Researcher: The target is a winged helix DNA-binding protein from a Nitrososphaerota archaeon: MSKQKYRSEIGIVLDILNLLESGGQDGVIISAISRTANESYNSVNQRCQKLVKGGLITHERNSKNCRYAITEKGIKFAAVLRQFADTVKLLDIRY

The starting nanobody, numbered sequentially along its chain, is: QVQLVESGGGLVQAGGTLKLSCAASGSISDLDAMAWYRQAPGKQRELVASIFQYGGEKYADSVKGRFTISKDNAENTLYLRMNSLKPEDTAVYYCKARKIVDRSSEHYWGQGTQVTVSS

Structure prediction before any mutation:
Amino acid sequence: MSKQKYRSEIGIVLDILNLLESGGQDGVIISAISRTANESYNSVNQRCQKLVKGGLITHERNSKNCRYAITEKGIKFAAVLRQFADTVKLLDIRY
Amino acid sequence: QVQLVESGGGLVQAGGTLKLSCAASGSISDLDAMAWYRQAPGKQRELVASIFQYGGEKYADSVKGRFTISKDNAENTLYLRMNSLKPEDTAVYYCKARKIVDRSSEHYWGQGTQVTVSS
């Protein structure tokens, strides 16, 4: 974190959802999510499990490489977060 | 279990049009997304177009503007209308469905249908 701008937990979630949106229905392996979130495997996995609980992403069944994919609910939530982030940036408010 | 049966493939001249169908049957109430993939000889299977249950269409760049994905929820049938076909579109086309069960996703594939575009 020493070489990256400070990010809120909401900001990290948005980065993850944006990455997963680019992966579509096929999803993204956890190593790529870990790089985007700039977090350890265990931390990213715990965060993704919360998103699974909320129905925003789904765990890929029958995948050996711990893969997550965005749901339609997750796409809609990411759009809300992007609008929030845009408004906060316009007001020069940190999040 | 989900069964997917593709139809509508065949031989067509370049510039022509085809419409592929994929009929879904079985335990289909929890399908949240469907897609078309294709595999040309000697190449990896690639996404062509995808659609979520209530919309949200996505297309590969190579087919954007030429192909249209759609779904008939009453008939549980996925379609791919292919216009302005090119020899490069020659491939076996596969239907894929995603089902969400207990917060996990399961994927189902059809047998494929051959599309051959002659120059």
């Amino acid at each position: 974190m020493s070489k990256q701008k400070y990010r809120s937990e909401i900001g990290i979630v948005l980065d993850i959802l944006n990455l997963l949106e680019s992966g579509g229905q096929d999803g993204v392996i956890i190593s790529a999510i870990s790089r985007t979130a700039n977090e350890s495997y265990n931390s990213v996995n715990q965060r993704c499990q919360k998103l699974v609980k909320g129905g925003l992403i789904t765990h890929e069944r029958n995948s050996k490489n711990c893969r997550y994919a965005i749901t339609e609910k997750g796409i809609k939530f990411a759009a809300v977060l992007r609008q929030f982030a845009d408004t906060v940036k316009l007001l020069d408010i940190r999040y | 279990q989900v069964q997917l049966v593709e139809s509508g493939g065949g031989l067509v001249q370049a510039g022509g049009t085809l419409k592929l169908s994929c009929a879904a049957s079985g335990s289909i109430s929890d399908l949240d997304a469907m897609a078309w993939y294709r595999q040309a000889p000697g190449k990896q299977r690639e996404l062509v177009a995808s659609i979520f249950q209530y919309g949200g269409e996505k297309y590969a760049d190579s087919v954007k503007g030429r192909f249209t994905i759609s779904k008939d929820n009453a008939e549980n049938t996925l379609y791919l209308r292919m216009n302005s076909l090119k020899p490069e579109d020659t491939a076996v086309y596969y239907c894929k469905a995603r089902k969400i069960v207990d917060r996990s996703s399961e994927h189902y594939w059809g047998q494929g249908t051959q599309v051959t575009v002659s120059s």

Modeller: All structures and effects on binding here are computed predictions rather than measurements.

Researcher: The binder's Phe52, in CDR2, rests against the target's helix residues Glu72 and Ile75. What's the verdict on F52Y?

Modeller: Favourable: predicted binding improves, and this becomes the parent sequence. Tyr52 keeps both contacts and also reaches the target's Gln25, while the binder's Ile100 settles against target Thr58. The added hydroxyl probably lets the ring span the helix and the polar Gln25 loop.

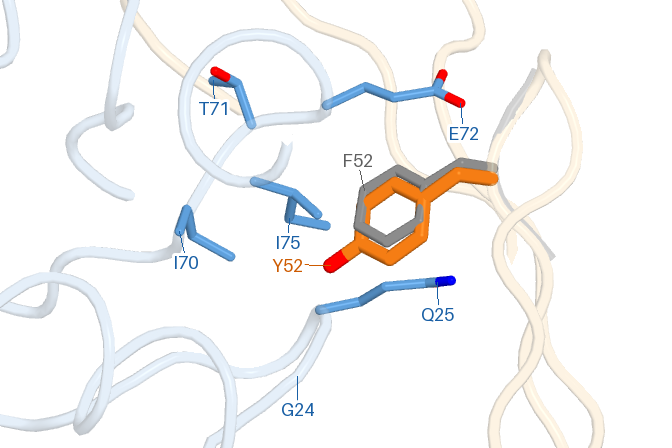
F52Y near target Gln25, Glu72 and Ile75, with the old side chain gray, the new one orange and target residues blue. Dashes in these pictures mark polar contacts in a single prediction; some don't hold up in repeat predictions, and the text doesn't count them.

Researcher: The binder's Tyr54 lies against target Glu72, with a backbone hydrogen bond, and its Ser104, in CDR3, touches target Arg61. What's the binding verdict on Y54E with S104T?

Modeller: Indifferent: no real predicted change, so the parent sequence stays. The binder shifts on the target, and neither new residue holds a steady contact. That movement makes either mutation hard to judge.

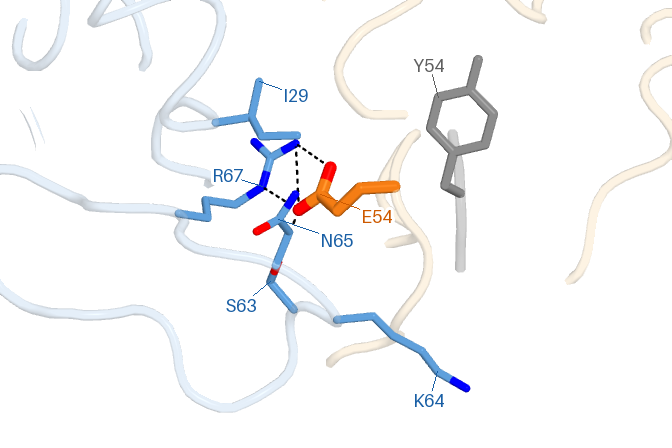
Y54E, with the old binder laid onto the new pose, near target Ile29, Lys64 and Arg67.

Researcher: The binder's Ala35, in CDR1, only grazes target Gln25. Does the A35N variant enhance binding?

Modeller: No, it sharply reduces predicted binding, and no reliable pose emerges. So slight a contact doesn't explain the loss, though there may be little room for a larger side chain.

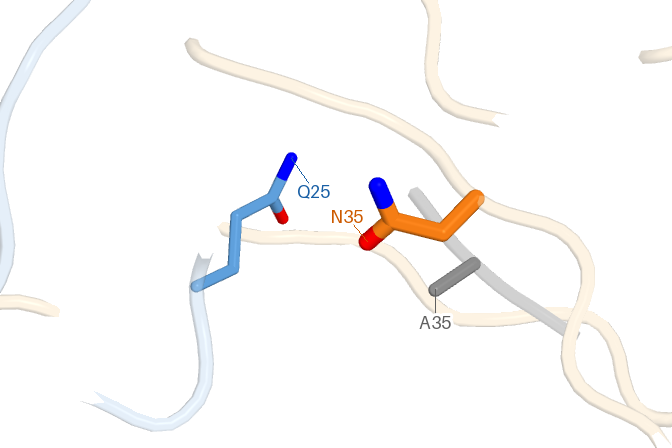
A35N beside target Gln25.

Researcher: The binder's Ile100, in CDR3, leans on target Thr58. Is binding worse or better with I100T?

Modeller: Far worse in the prediction, with the binder's placement uncertain. Threonine is also branched but is smaller and more polar, so I infer that nonpolar bulk matters against this target strand.

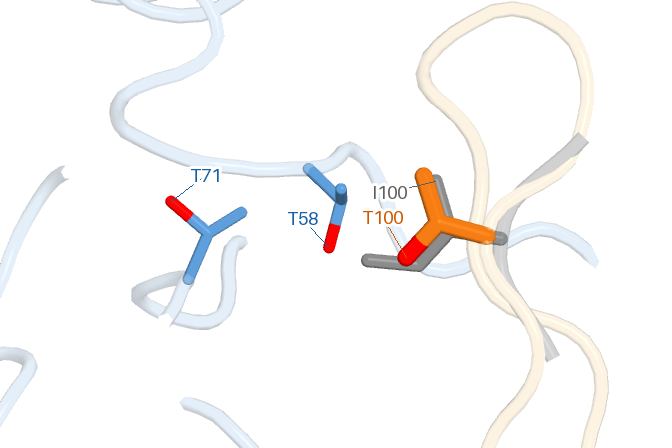
I100T near target Thr58 and Thr71.

Researcher: The binder's Lys58 hydrogen-bonds to the backbone of target Glu21. Its Arg103 touches target Val52 and Lys53 and makes a backbone hydrogen bond with target Thr58. Can K58R with R103G be regarded as beneficial?

Modeller: Yes, the pair is predicted to be beneficial, and both enter the parent sequence. Arg58 only brushes target Glu21. Gly103 keeps the Thr58 bond and pairs backbone to backbone with target His59. Glycine may ease the approach to that strand and remove a positive charge near target Lys53, but the two mutations share the credit.

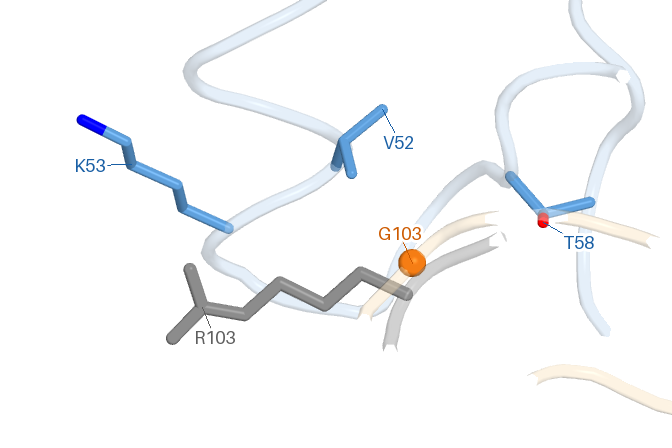
R103G near target Val52, Lys53 and Thr58.

Researcher: The binder's Tyr52 spans target Gln25, Glu72 and Ile75, and its Gly103 bonds to target Thr58 and His59. What's the verdict on Y52L with G103N?

Modeller: Unfavourable, with much weaker predicted binding. Leu52 retains only target Glu72. Asn103 touches target Val52 but loses the His59 pairing. Both parts of the interface give something up, so either could be responsible.

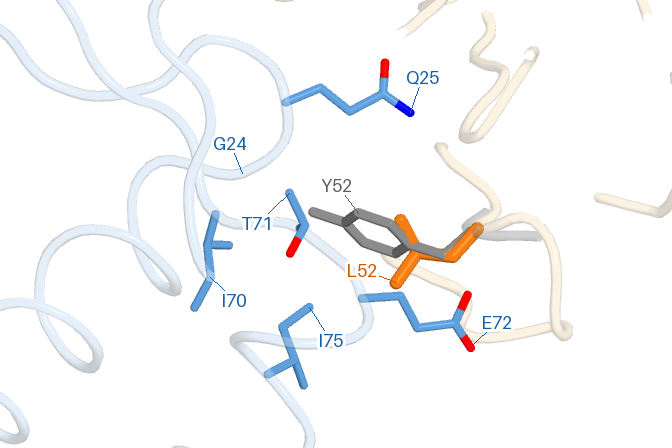
Y52L near target Gln25, Glu72 and Ile75.

Researcher: What's the binding verdict on Y52N with I100S, replacing the binder's ring on target Gln25, Glu72 and Ile75 and its isoleucine on target Thr58?

Modeller: Unfavourable: far weaker predicted binding, and no trustworthy placement. Two large packing residues become small and polar. Given I100T, the serine alone might account for it.

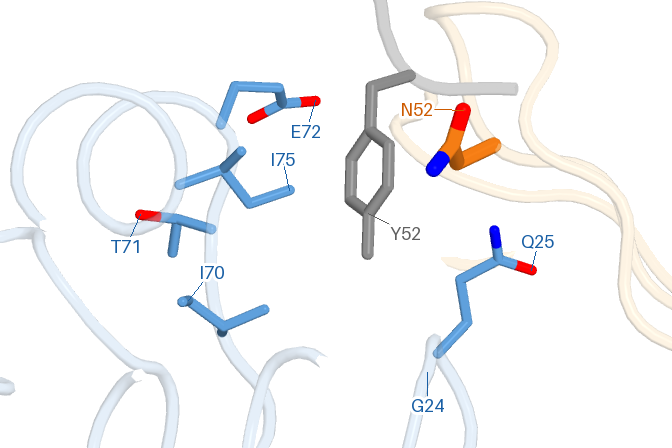
Y52N with target Gln25, Glu72 and Ile75.

Researcher: Alongside that same Tyr52, the binder's Tyr54 contacts target Glu72, its Gly55 grazes Glu72, and its Lys96 forms a salt bridge with target Asp26. Does the variant with Y52N, Y54R, G55N and K96Y enhance binding?

Modeller: No, predicted binding falls steeply and the pose is unresolved. Removing the ring at 52 and the charge at 96 plausibly weakens the hold on both helix and loop, but the four effects can't be separated.

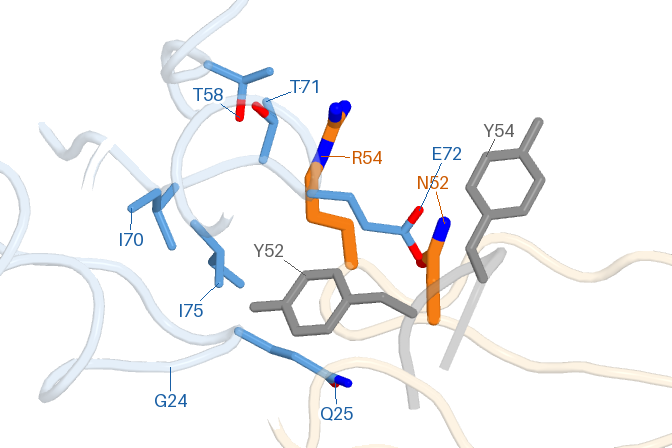
Y52N and Y54R near target Gln25, Glu72 and Ile75.

Researcher: The binder's Tyr54 and Gly55 sit by target Glu72, its Ser104 touches target Arg61, and its His107 hydrogen-bonds to target Glu60. Is binding worse or better with Y54E, G55V, S104T and H107F?

Modeller: Better, by prediction, and all four join the parent sequence. Glu54 forms a salt bridge with target Lys76, despite lying near the like charge of Glu72. Val55 covers target Glu72, Ile75 and Lys76. Thr104 stays on target Arg61, and Phe107 gives up the hydrogen bond but rests against target Gln25 and Glu60. Y54E with S104T was neutral earlier, so the gain may depend on the new nonpolar surfaces at 55 or 107, although the parent sequence has changed since then.

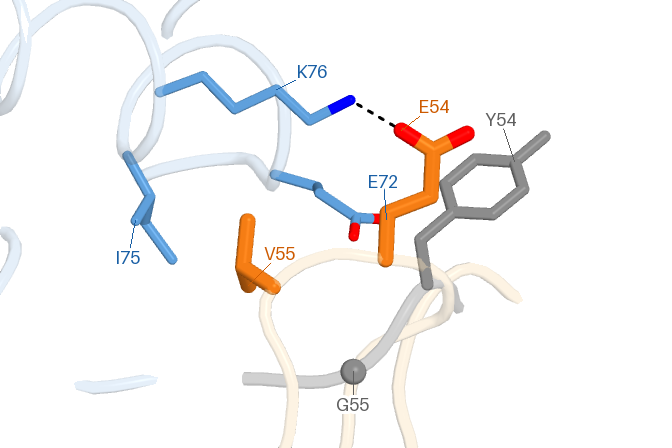
Y54E and G55V beside target Glu72, Ile75 and Lys76.

Researcher: The binder's Ala35 skims target Gln25 and its Lys96 pairs with target Asp26. Its Ser105 makes backbone bonds with target Thr58, His59 and Arg61, and its Phe107 meets target Gln25 and Glu60. Can A35Q, K96Y, S105Q and F107H together be regarded as beneficial?

Modeller: No, they are predicted to be highly detrimental. Gln105 and His107 hydrogen-bond to target Glu60, but the backbone bonds at 105 vanish. Gln35 still hardly meets target Gln25, while Tyr96 touches it and loses the salt bridge. The binder's Met34 and Tyr37 also lose their hydrogen bonds to that loop. The new bonds seem poor compensation.

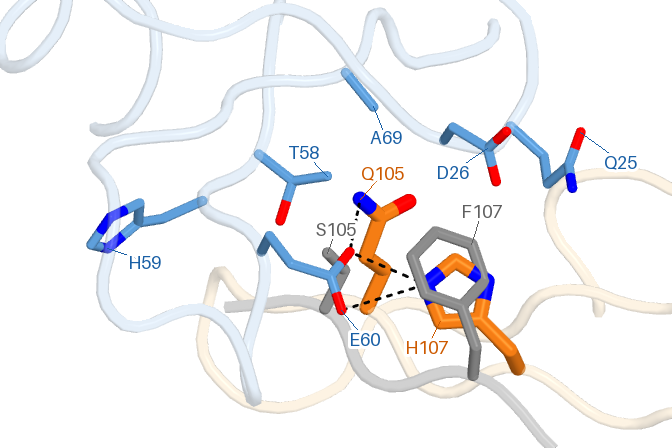
S105Q and F107H near target Gln25, Thr58, His59 and Glu60.

Researcher: What's the verdict on A35R alone, where the binder's alanine just reaches target Gln25?

Modeller: Unfavourable, with far weaker predicted binding. Arg35 finds no lasting partner, and the binder's Ala33, Met34 and Tyr52 all lose target Gln25. A bulky residue here probably disturbs how its neighbours seat that loop.

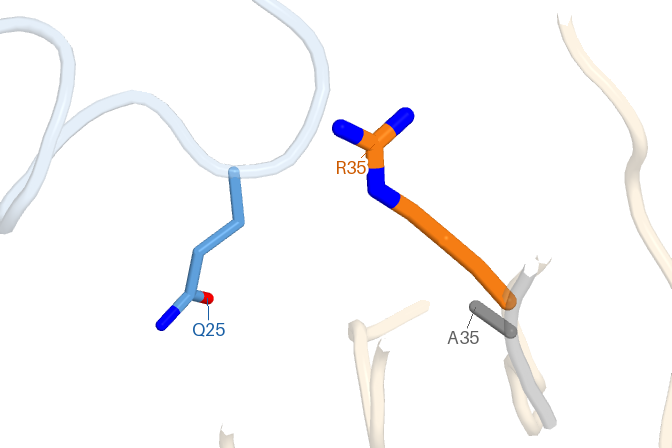
A35R next to target Gln25.

Researcher: The binder's Ala33, Tyr52 and Phe107 all touch target Gln25, and its Arg58 now forms a salt bridge with target Glu21. What's the binding verdict on A33S, Y52W, R58K and F107H?

Modeller: Unfavourable: weaker predicted binding. Trp52 keeps tyrosine's partners, Lys58 keeps the salt bridge, and Ser33 and His107 add hydrogen bonds to target Gln25 and Glu60, respectively. The contacts don't explain the decline, though they show that extra hydrogen bonds need not help.

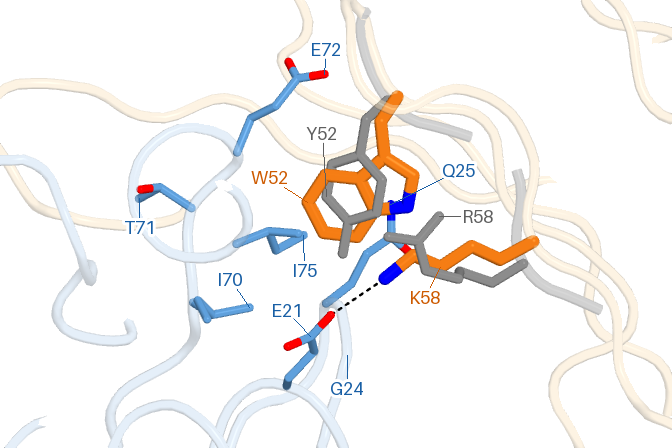
Y52W and R58K near target Glu21, Gln25, Glu72 and Ile75.

Researcher: The binder's Ala35 and Tyr52 border target Gln25, while its Gly103 and Ser105 pair with the backbone of target His59. Does the variant with A35L, Y52H, G103R and S105I enhance binding?

Modeller: No, it greatly reduces predicted binding and leaves the pose in doubt. Enlarging 35 fits the earlier losses, and bulk at 103 and 105 could hinder strand pairing, but no single cause is isolated.

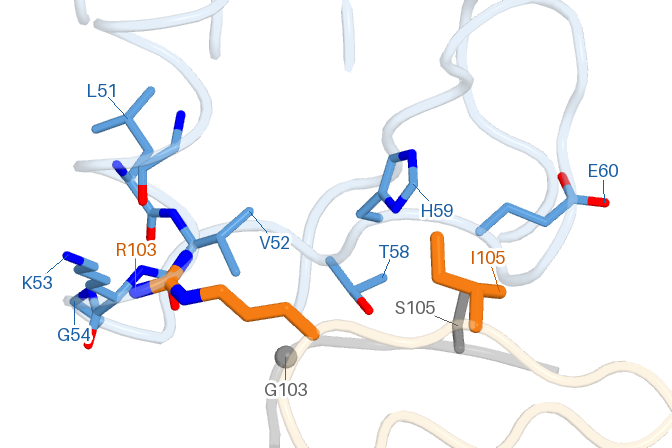
S105I and G103R, with the variant laid onto the earlier design's pose, near target Val52, Thr58, His59 and Glu60.

Researcher: The binder's Ala33 touches target Gln25, its Val55 covers target Glu72, Ile75 and Lys76, its Gly103 pairs with target His59, and its Glu106 forms a salt bridge with target Arg61. Is binding worse or better with A33L, V55H, G103V and E106Y?

Modeller: Much worse, as modelled, with no dependable arrangement of the complex. Every side chain grows and a complementary charge disappears, so crowding or the missing salt bridge could be responsible.

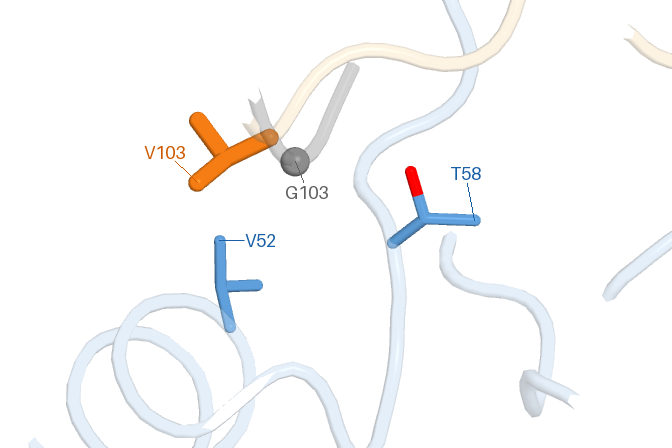
G103V near target Val52 and Thr58.

Researcher: The binder's Asp32 lies at the edge of target Glu72, and its Ala33, Gly103 and Glu106 still meet target Gln25, His59 and Arg61, respectively. Can D32Y, A33D, G103L and E106R be regarded as beneficial?

Modeller: No, the predicted effect is strongly detrimental. Tyr32 gains target Thr71 and Glu72, Asp33 hydrogen-bonds to target Gln25, and Leu103 reaches target Val52 but loses the Thr58 bond. Arg106 puts a positive charge beside target Arg61. Trading attraction for repulsion is a likely contributor.

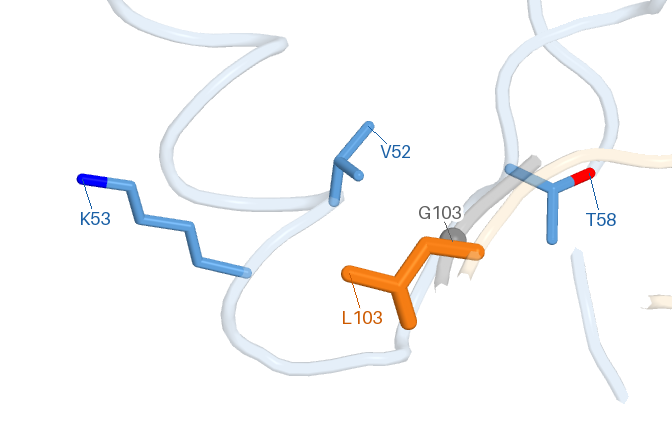
G103L near target Val52, Lys53 and Thr58.

Researcher: What's the verdict on V55T, where the binder's valine nestles against target Glu72, Ile75 and Lys76?

Modeller: Neutral. Predicted binding is essentially unchanged, and valine stays. Thr55 keeps those contacts and adds a hydrogen bond to target Glu72. Their shared small, branched shape seems to matter more than polarity.

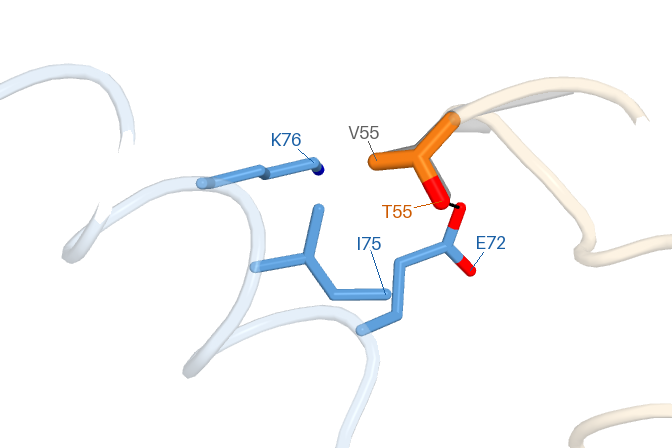
V55T beside target Glu72, Ile75 and Lys76.

Researcher: The binder's Ala33, Tyr52 and Phe107 surround target Gln25, and its Glu54 pairs with target Lys76. What's the binding verdict on A33S, Y52F, E54Y and F107H?

Modeller: Unfavourable: binding is predicted to weaken. Ser33 hydrogen-bonds to target Gln25, but Phe52 and His107 no longer touch it, and Tyr54 loses target Lys76. Three mutations undo earlier changes, and the lost packing and salt bridge probably both count.

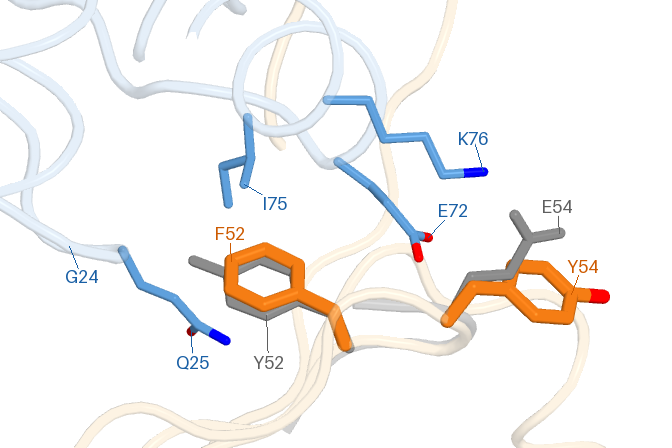
Y52F and E54Y near target Gln25, Glu72, Ile75 and Lys76.

Researcher: The binder's Gly103 makes backbone bonds with target Thr58 and His59. Does the G103E variant enhance binding?

Modeller: No, it reduces predicted binding. Glu103 keeps both bonds and adds contact with target Val52, so the contacts offer no explanation. Glycine may simply suit the shape of this loop.

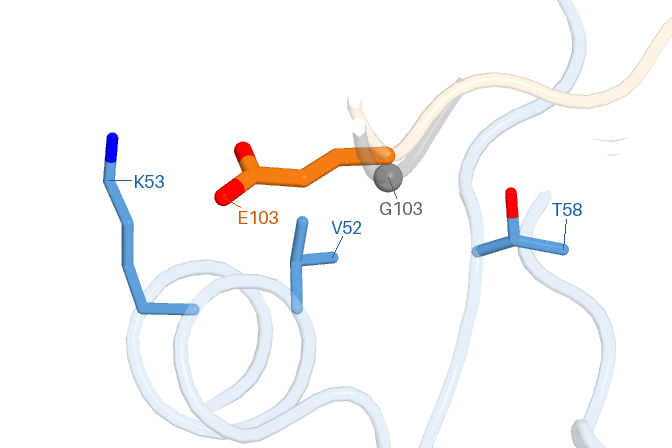
G103E near target Val52, Lys53 and Thr58.

Researcher: Which design comes out best, and what does this target want?

Modeller: The best carries F52Y, Y54E, G55V, K58R, R103G, S104T and H107F: QVQLVESGGGLVQAGGTLKLSCAASGSISDLDAMAWYRQAPGKQRELVASIYQEVGERYADSVKGRFTISKDNAENTLYLRMNSLKPEDTAVYYCKARKIVDGTSEFYWGQGTQVTVSS

Its predicted binding is far better than the starting nanobody's, with moderate confidence in the interface.

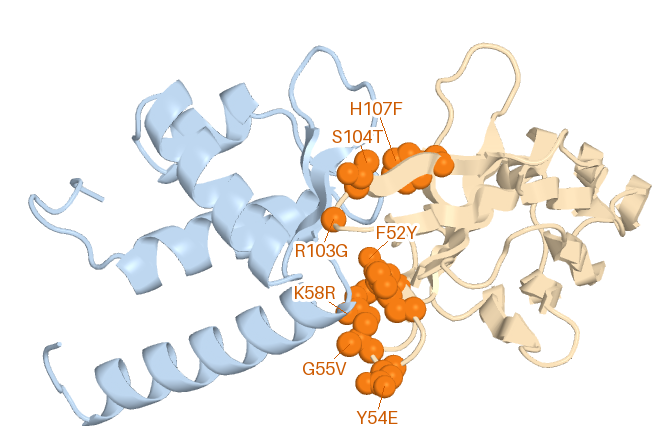
The final complex, with the target pale blue, the binder pale orange and side chains that differ from the start as orange spheres.

Modeller: At the target's Glu72 helix, the predictions favour tyrosine at binder position 52, which also reaches target Gln25, and a small branched residue at 55. Glutamate at 54 complements target Lys76, and arginine at 58 complements target Glu21.

Around the target's Gln25 loop, they favour keeping the binder's Ala33 and Ala35 small, with Tyr37 and Lys96 holding target Asp26 and Phe107 lying between target Gln25 and Glu60. Along the target's Thr58 strand, they favour the binder's nonpolar Ile100, Gly103 and Ser105 for backbone pairing, and acidic Glu106 opposite target Arg61.

The clearest things to avoid are a larger residue at binder position 35, a small polar one at 100, and a side chain at 103. Variants that remove the ring at 52 or the charge pairs at 96 and 106 also fare poorly in the predictions, though always alongside other mutations.